Researcher: The target is a peptidase C51 domain-containing protein from an unclassified Mesorhizobium, possibly just one domain of it. Where does the 93-residue minibinder sit?

Target sequence: MYMDGEEGPEWLWCAGFSFFILYQASYLLKQKAPMKSAVGVDTVVDRAKAAGNFLSEKDAKTTAGKARIRPGSFFLVRANPSHWSHMGIVSDAGDTTFNTCEGNSNDNGSSNGYEALERVRNYAGKDFVVWS

Starting binder: EEEEEEEEEEERRRPKFPSVVKLLLRNLARFMKEEQEQMSENNDDADDFVSFMSSIFTFAFTGPATLPFESWIAVFYDDDVREEARRIIREAE

Predicted starting complex, target first:
């Protein structure tokens, strides 16, 4: 079957990883997954905005917005106002940083270019998808 | 000590989606670190590991939306994690 999306492992390791976790958690809870998988981060943003699940960086820094960021939320790395270059799963949200689990991260750079990492990230340049 | 208990208590008082995700993320991250360390020791191609994980993640886009948890447990999750996941799910029902 032809996939209507990007080839190459980068999007599989960020979007694929994130949706794999989302689907597995939803399956275990006997719930419908809160978002249909997408092949690109910009498409994830479009779907989140249409469903009312998008949380901007500005709102994420407020007390009310931060409370919506839970384990299982997506974080999104914004490259510019209309494009997001990376995503992953939030494992815990703090006041000034949040913890993540993510694939295909370049910040810690393995020689192979792909890995799953636990990271600590600040809120600058990040938007979120929240499920409550 | 109380700060850590408060955070854990909050998560346990919400034993639904976030609790299951947190459990899955801890186990998967541990599994992937162990696999990367084993591949480094064997001096096998990291391309094989990347290819294997990529094929698994591809199921999120092309496979059934409800792949059974049991289909992935043998690859990613220890017995103790599987039992804890089932316990969390029973309590959420």
């Amino acid at each position: 079957m032809y996939m209507d999306g990007e080839e190459g492992p980068e999007w599989l390791w960020c979007a694929g990883f994130s949706f794999f976790i989302l689907y597995q958690a939803s399956y275990l809870l006997k719930q419908k997954a809160p978002m249909k998988s997408a092949v690109g981060v910009d498409t994830v943003v479009d779907r989140a905005k249409a469903a009312g699940n998008f949380l901007s960086e500005k709102d994420a820094k407020t007390t009310a917005g931060k409370a919506r960021i839970r384990p299982g939320s997506f974080f999104l790395v914004r490259a510019n106002p209309s494009h997001w270059s990376h995503m992953g799963i939030v494992s815990d949200a703090g006041d000034t940083t949040f913890n993540t689990c993510e694939g295909n991260s370049n910040d810690n750079g393995s020689s192979n270019g792909y890995e799953a990492l636990e990271r600590v990230r600040n809120y600058a340049g990040k938007d979120f998808v929240v499920w409550s | 000590e109380e700060e850590e208990e408060e955070e854990e208590e909050e998560e346990r008082r919400r034993p639904k989606f976030p609790s299951v995700v947190k459990l899955l993320l801890r186990n998967l991250a541990r599994f992937m670190k162990e696999e990367q360390e084993q591949m480094s020791e064997n001096n096998d191609d990291a391309d094989d590991f990347v290819s294997f994980m990529s094929s698994i993640f591809t199921f999120a886009f092309t496979g059934p939306a409800t792949l059974p948890f049991e289909s992935w447990i043998a690859v990613f999750y220890d017995d103790d994690v599987r039992e804890e996941a089932r316990r969390i799910i029973r309590e959420a029902e």

Modeller: On a largely hydrophobic site, where a target helix bearing W13, F17, F20 and L28 lies beside strands and loops carrying P71, I89, C101 and A116. The binder's first two helices supply most contacts. All structures and binding outcomes here are a model's predictions, with no assay behind them.

Researcher: What do the binder substitutions P15→R, L25→V, M32→I and P64→A do?

Modeller: They are predicted to boost binding greatly, and this design becomes the parent sequence. In helix 1, V25 keeps target F17, I21, I89 and C101 but releases S91, while I32 adds target W13 and F17 to methionine's contact with A116. Positions 15 and 64 have no lasting contact before or after. Elsewhere, binder R13 gains target L29, and binder F17 gains target P34. The beta-branched side chains may fit better, but no substitution can be credited alone.

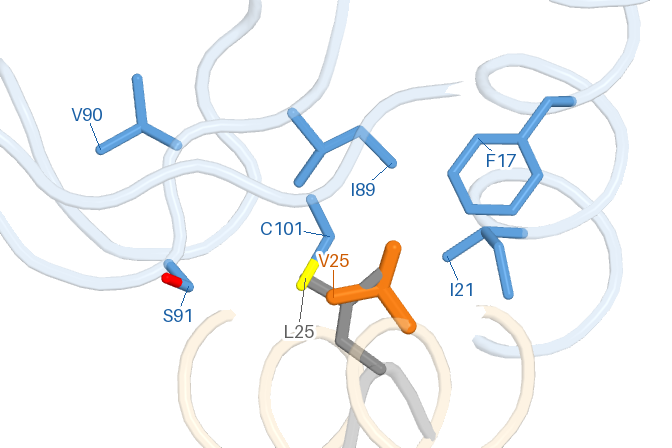
L25→V among target F17, I21, I89 and C101, with the old side chain gray, the new one orange and target residues blue. In every panel, a dashed line is a polar contact in that particular model; the text follows the consensus of the predictions, so the two can differ.

Researcher: And A29→L, F57→H, E70→D and F76→Y?

Modeller: Predicted binding is reduced. Binder L29 reaches further along a target strand, but H57 in helix 2 loses target G16, F17 and F20, and the binder shifts. In helix 3, D70 and Y76 let go of target Y27 and F20, respectively. Lost aromatic packing may outweigh the gain.

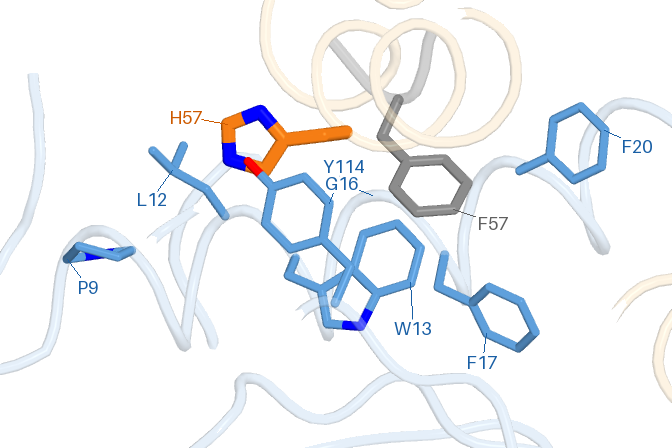
F57→H near target W13, G16, F17 and F20.

Researcher: What about K33→R, S54→T, I56→F and I89→V?

Modeller: That design underperforms badly in silico. In helix 2, T54 trades a hydrogen bond to target W13 for contact with P9, and F56 loses isoleucine's contact with target F20. Binder R33 has no stable partner, while V89 keeps target L28 but loses L29. A poorer fit along helix 2 is plausible.

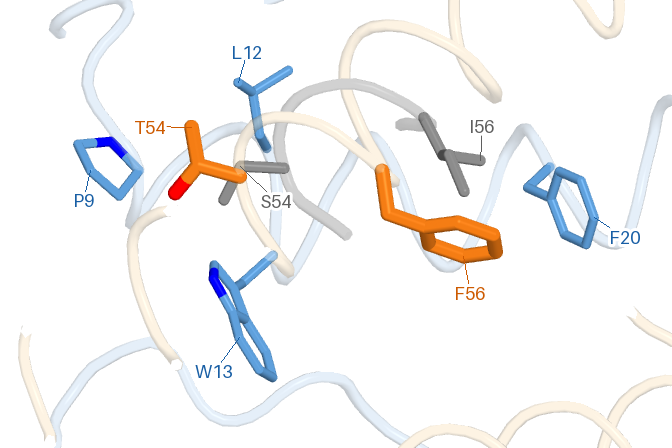
S54→T and I56→F with target P9, W13 and F20.

Researcher: How does E70→F fare alone?

Modeller: It is predicted to diminish binding sharply. The helix 3 glutamate lies against target Y27 and hydrogen-bonds to it, whereas phenylalanine meets target L28 instead. The extra hydrophobic surface apparently cannot replace that polar pairing.

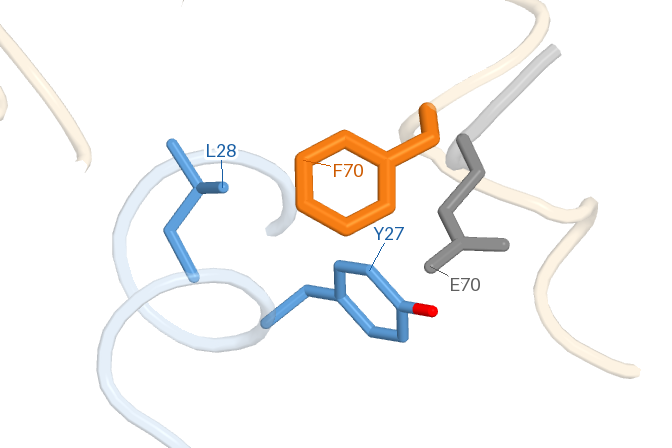
E70→F beside target Y27 and L28.

Researcher: And S54→D?

Modeller: It underperforms in silico. Aspartate keeps serine's hydrogen bond to target W13, so the local contact doesn't explain the result. Its charge may unsettle the surroundings, since binder V50 loses target W13.

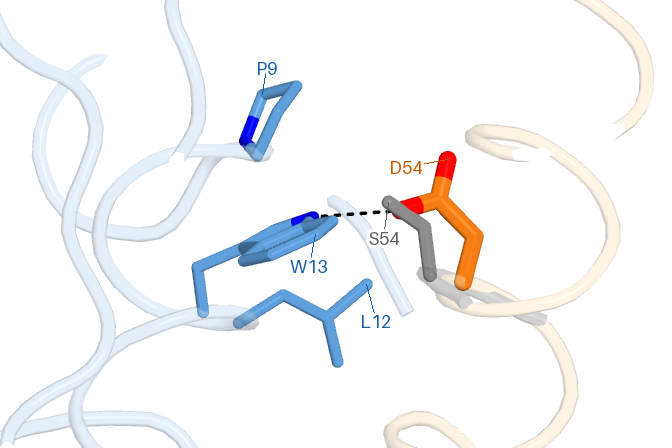
S54→D near target P9, L12 and W13.

Researcher: What happens with L28→Q in the binder's first helix?

Modeller: Predicted binding is reduced. Leucine nestles among target F17, F20 and I21. Glutamine loses F20 but forms hydrogen bonds to target Q24 and the F17 backbone. These probably fail to repay the cost of burying a polar amide.

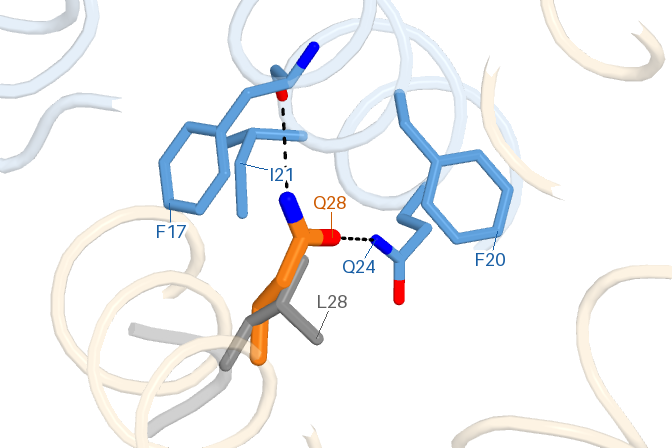
L28→Q among target F17, F20, I21 and Q24.

Researcher: Consider M53→R, F57→Q, I73→N and F76→L.

Modeller: Together they are predicted to diminish binding greatly. R53 adds a hydrogen bond to target N112, and L76 retains target F20. However, Q57 gives up phenylalanine's packing along the target helix, N73 loses target L28, and the binder moves. Making these hydrophobic contacts polar is a likely cause.

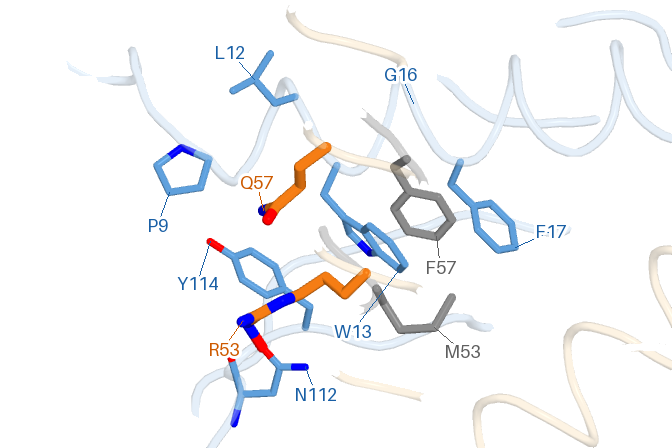
F57→Q and M53→R with target W13, F17, N112 and Y114.

Researcher: What of R30→Y, A46→V, V50→Y and F61→K?

Modeller: Predicted binding is far lower. Y30 loses arginine's salt bridge to target E118, and Y50 keeps target N112 but loses W13 and Y114. K61 only grazes target V39, where phenylalanine covered a broad patch, and V46 has no lasting contact. The blame cannot be assigned to one substitution.

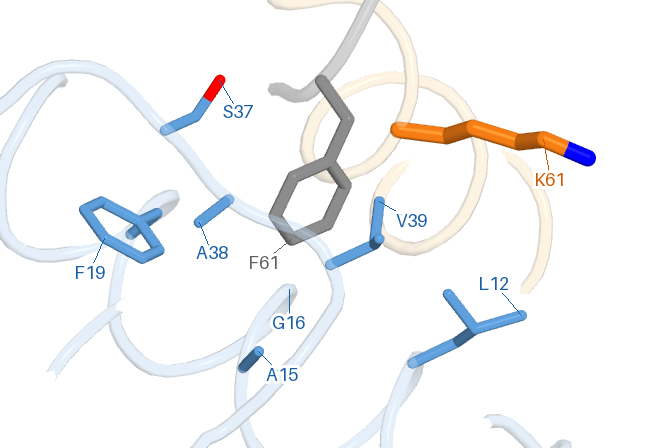
F61→K near target G16, S37, A38 and V39.

Researcher: And R14→N, K22→L, L24→W and A65→F?

Modeller: This design underperforms severely in silico, with no reliable placement on the target. Binder L24, in helix 1, sits against target Q24, A25 and L28 in the parent sequence. Tryptophan may be too bulky there, but there are no trustworthy new contacts to confirm it.

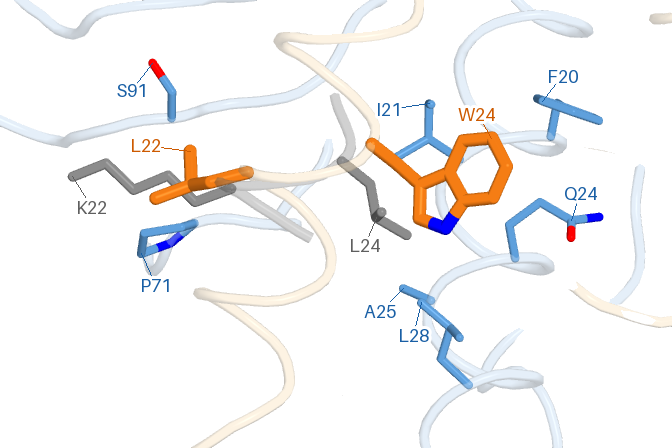
L24→W and K22→L with target Q24, A25, L28 and P71.

Researcher: What does K16→E do?

Modeller: Predicted binding is sharply reduced. Either side chain merely brushes target L29, so direct contacts don't explain it. Nearby, binder R13 loses its hydrogen bond to L29's backbone, and binder F17 loses target P34 and W131. Reversing the charge may disturb how this part of helix 1 sits.

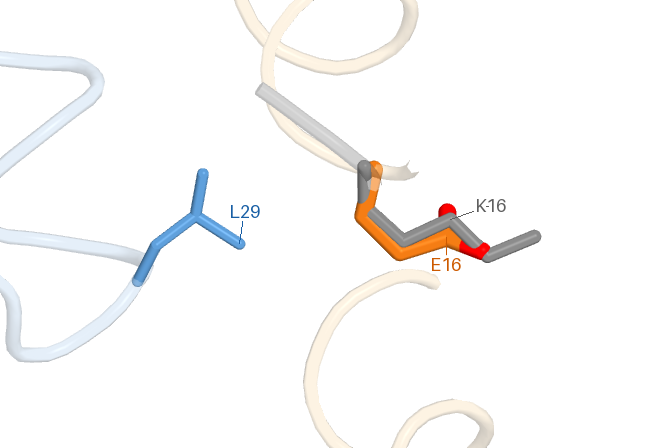
K16→E beside target L29.

Researcher: How about A60→Q?

Modeller: Predicted binding is essentially unchanged, so the parent sequence stays. This helix 2 position keeps its backbone hydrogen bond to target S37, and glutamine adds others to the backbone of target G16 and F20. The cost of stripping water from the amide may cancel the gain.

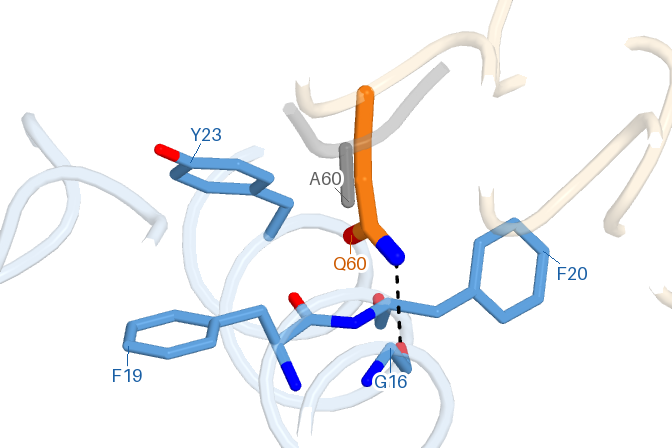
A60→Q with target G16, F19, F20 and Y23.

Researcher: And K22→S?

Modeller: It performs about equally in silico and is not kept. The helix 1 lysine rests on target P71, which serine scarcely reaches, suggesting that this contact contributes little.

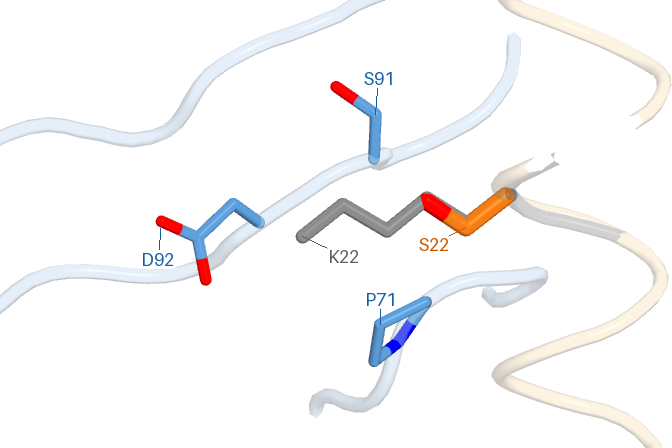
K22→S near target P71, S91 and D92.

Researcher: What follows from R13→Q, K22→L, R26→Y and S54→M?

Modeller: Predicted binding stays about level, and none is carried forward. Q13 loses the hydrogen bond to target L29, Y26 the salt bridge to target E118, and M54 the hydrogen bond to target W13. New packing may compensate: M54 lies against target P9, L12, W13 and Y114, and L22 adds target S91.

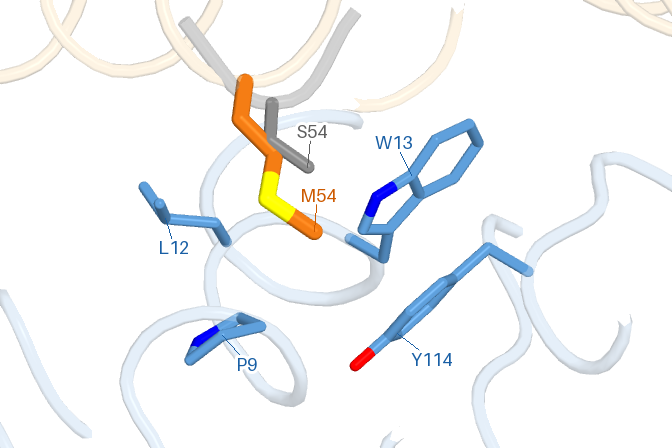
S54→M among target P9, L12, W13 and Y114.

Researcher: What about V20→L, V21→I, Q36→W and F57→M?

Modeller: They are predicted to diminish binding substantially. In helix 1, L20 trades target A25 for L28, I21 adds target A25 and P71, and W36 loses glutamine's hydrogen bond to the target Y114 backbone. M57 loses target G16, F17 and F20, hinting that hydrophobicity without the phenyl ring is insufficient, though position 57 never changes alone.

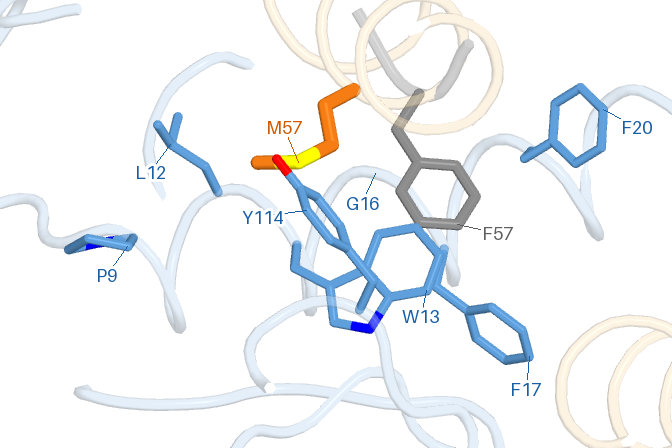
F57→M near target W13, G16, F17 and F20.

Researcher: And R13→N by itself?

Modeller: It roughly matches the parent sequence in silico and is not adopted. Asparagine loses the hydrogen bond to the target L29 backbone, while binder K16 settles against that leucine. The bond seems dispensable.

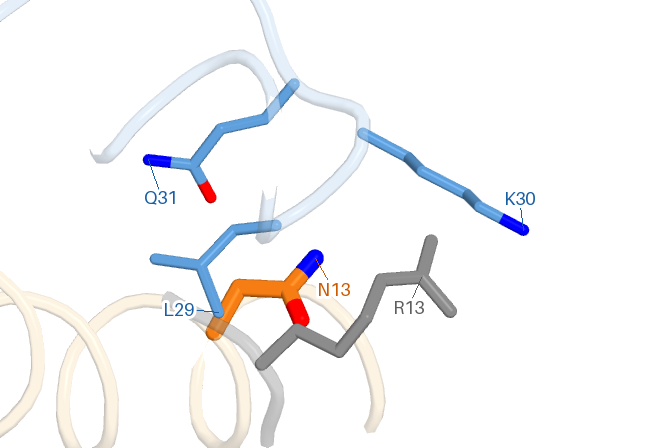
R13→N beside target L29, K30 and Q31.

Researcher: What happens with F61→A?

Modeller: It outperforms in silico and joins the parent sequence. Phenylalanine contacts target W11, L12, A15, G16 and the loop from S37 to V39, a patch that alanine only skims. Binder G63, however, gains a backbone hydrogen bond to target S37. A small residue ending helix 2 may let the following loop settle closer, which a long lysine might not.

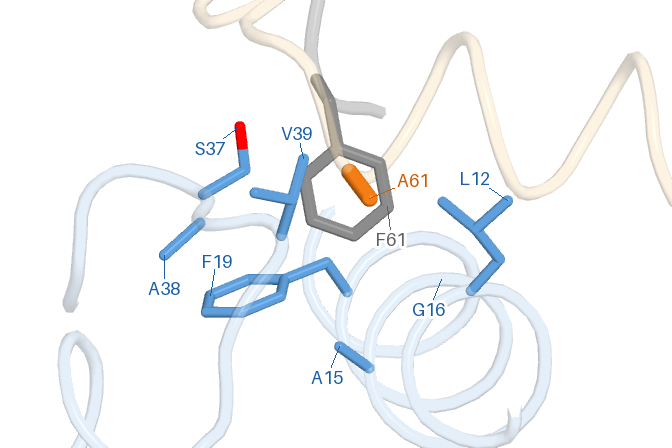
F61→A near target G16, S37, A38 and V39.

Researcher: On that parent sequence, what does V21→R do?

Modeller: Predicted binding is drastically reduced, and no dependable bound arrangement emerges. The helix 1 valine fits against target G72, where there is probably little room for a long, charged side chain.

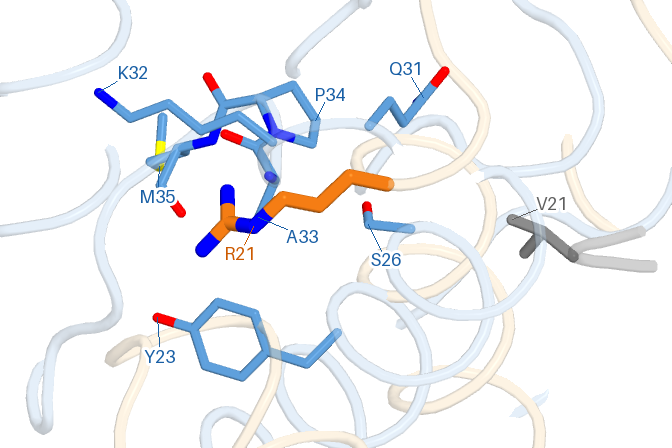
V21→R, overlaid on the earlier design's pose, with target Y23, S26, Q31 and P34.

Researcher: And R14→L, K22→R, V25→L and M53→I?

Modeller: The design underperforms by a wide margin in silico. L14 loosens its contact with target Q31, R22 and I53 keep their partners, and L25 regains target S91. Meanwhile binder R26 loses target C101 and E118, and binder F17 loses target P34. Leucine may displace helix 1, consistent with the earlier gain involving valine, but neither design isolates position 25.

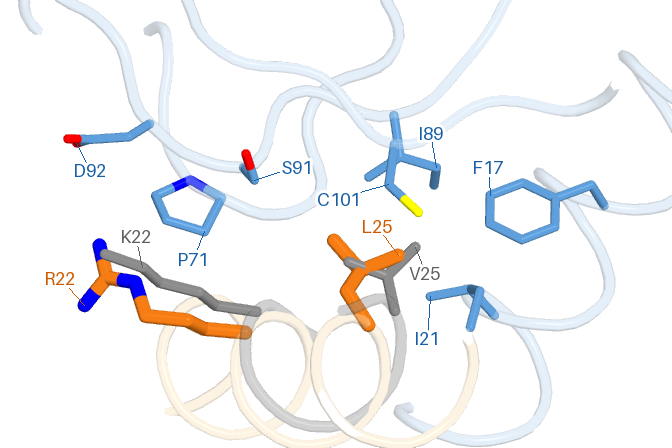
V25→L and K22→R with target F17, I21, P71, I89 and S91.

Researcher: How do R26→K, A60→E, F69→H and E70→P fare?

Modeller: They are predicted to diminish binding strongly. K26 loses the salt bridge to target E118, E60 loses target F19, and the loop residue H69 loses target F20 and Y23. P70 still meets target Y27 but may constrain helix 3. Any of these could contribute.

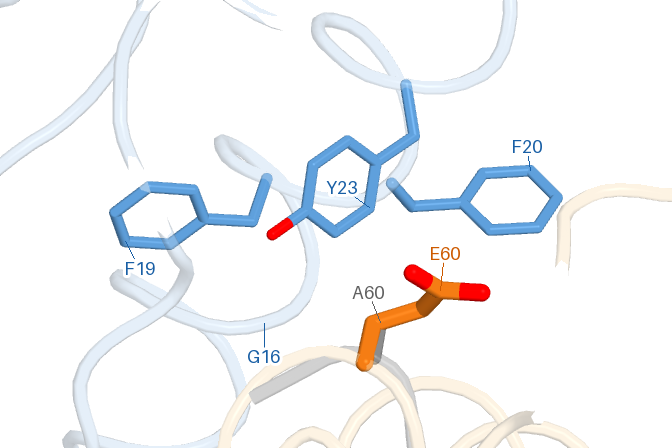
A60→E with target G16, F19, F20 and Y23.

Researcher: Which design is best overall?

Modeller: The one carrying P15→R, L25→V, M32→I, F61→A and P64→A. Its predicted binding is greatly improved over the start, and its interface is modelled with confidence.

Its sequence: EEEEEEEEEEERRRRKFPSVVKLLVRNLARFIKEEQEQMSENNDDADDFVSFMSSIFTFAATGAATLPFESWIAVFYDDDVREEARRIIREAE

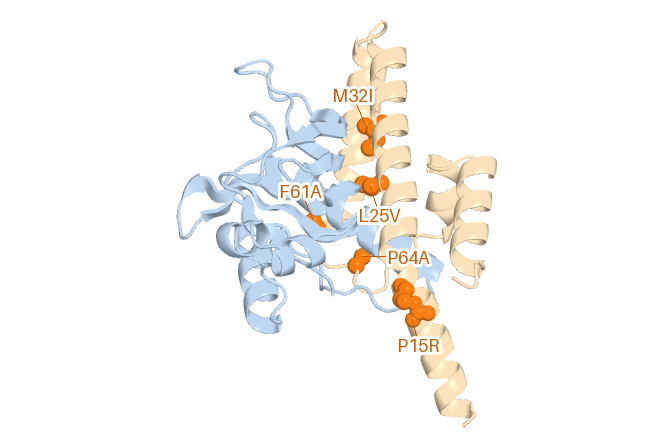
The whole final complex, with the target pale blue, the binder pale orange and side chains that differ from the start as orange spheres.

Researcher: So what does this target want from a binder?

Modeller: The predictions favor a closely fitted hydrophobic face on helix 1. Binder F17 lies against target P34 and W131, compact V21 against target G72, and L24 against target A25, while binder V25, L28 and I32 gather around target F17. On helix 2, they favor phenylalanine at 57, spanning target W13 to F20, and a small alanine at 61. Binder I56, F69 and F76 cover target F20, with E70 beside target Y27. Single substitutions support the choices at 21, 28, 61 and 70, while the others rest on contacts or grouped changes.

Binder positions 13 and 22 tolerate some variation, as does 60 with glutamine. The predictions disfavor acidic residues at 16 and 54, arginine at 21, a polar amide at 28 and phenylalanine at 70. Fit appears to matter more than accumulating contacts: added hydrogen bonds need not help, and trimming a large side chain can improve predicted binding.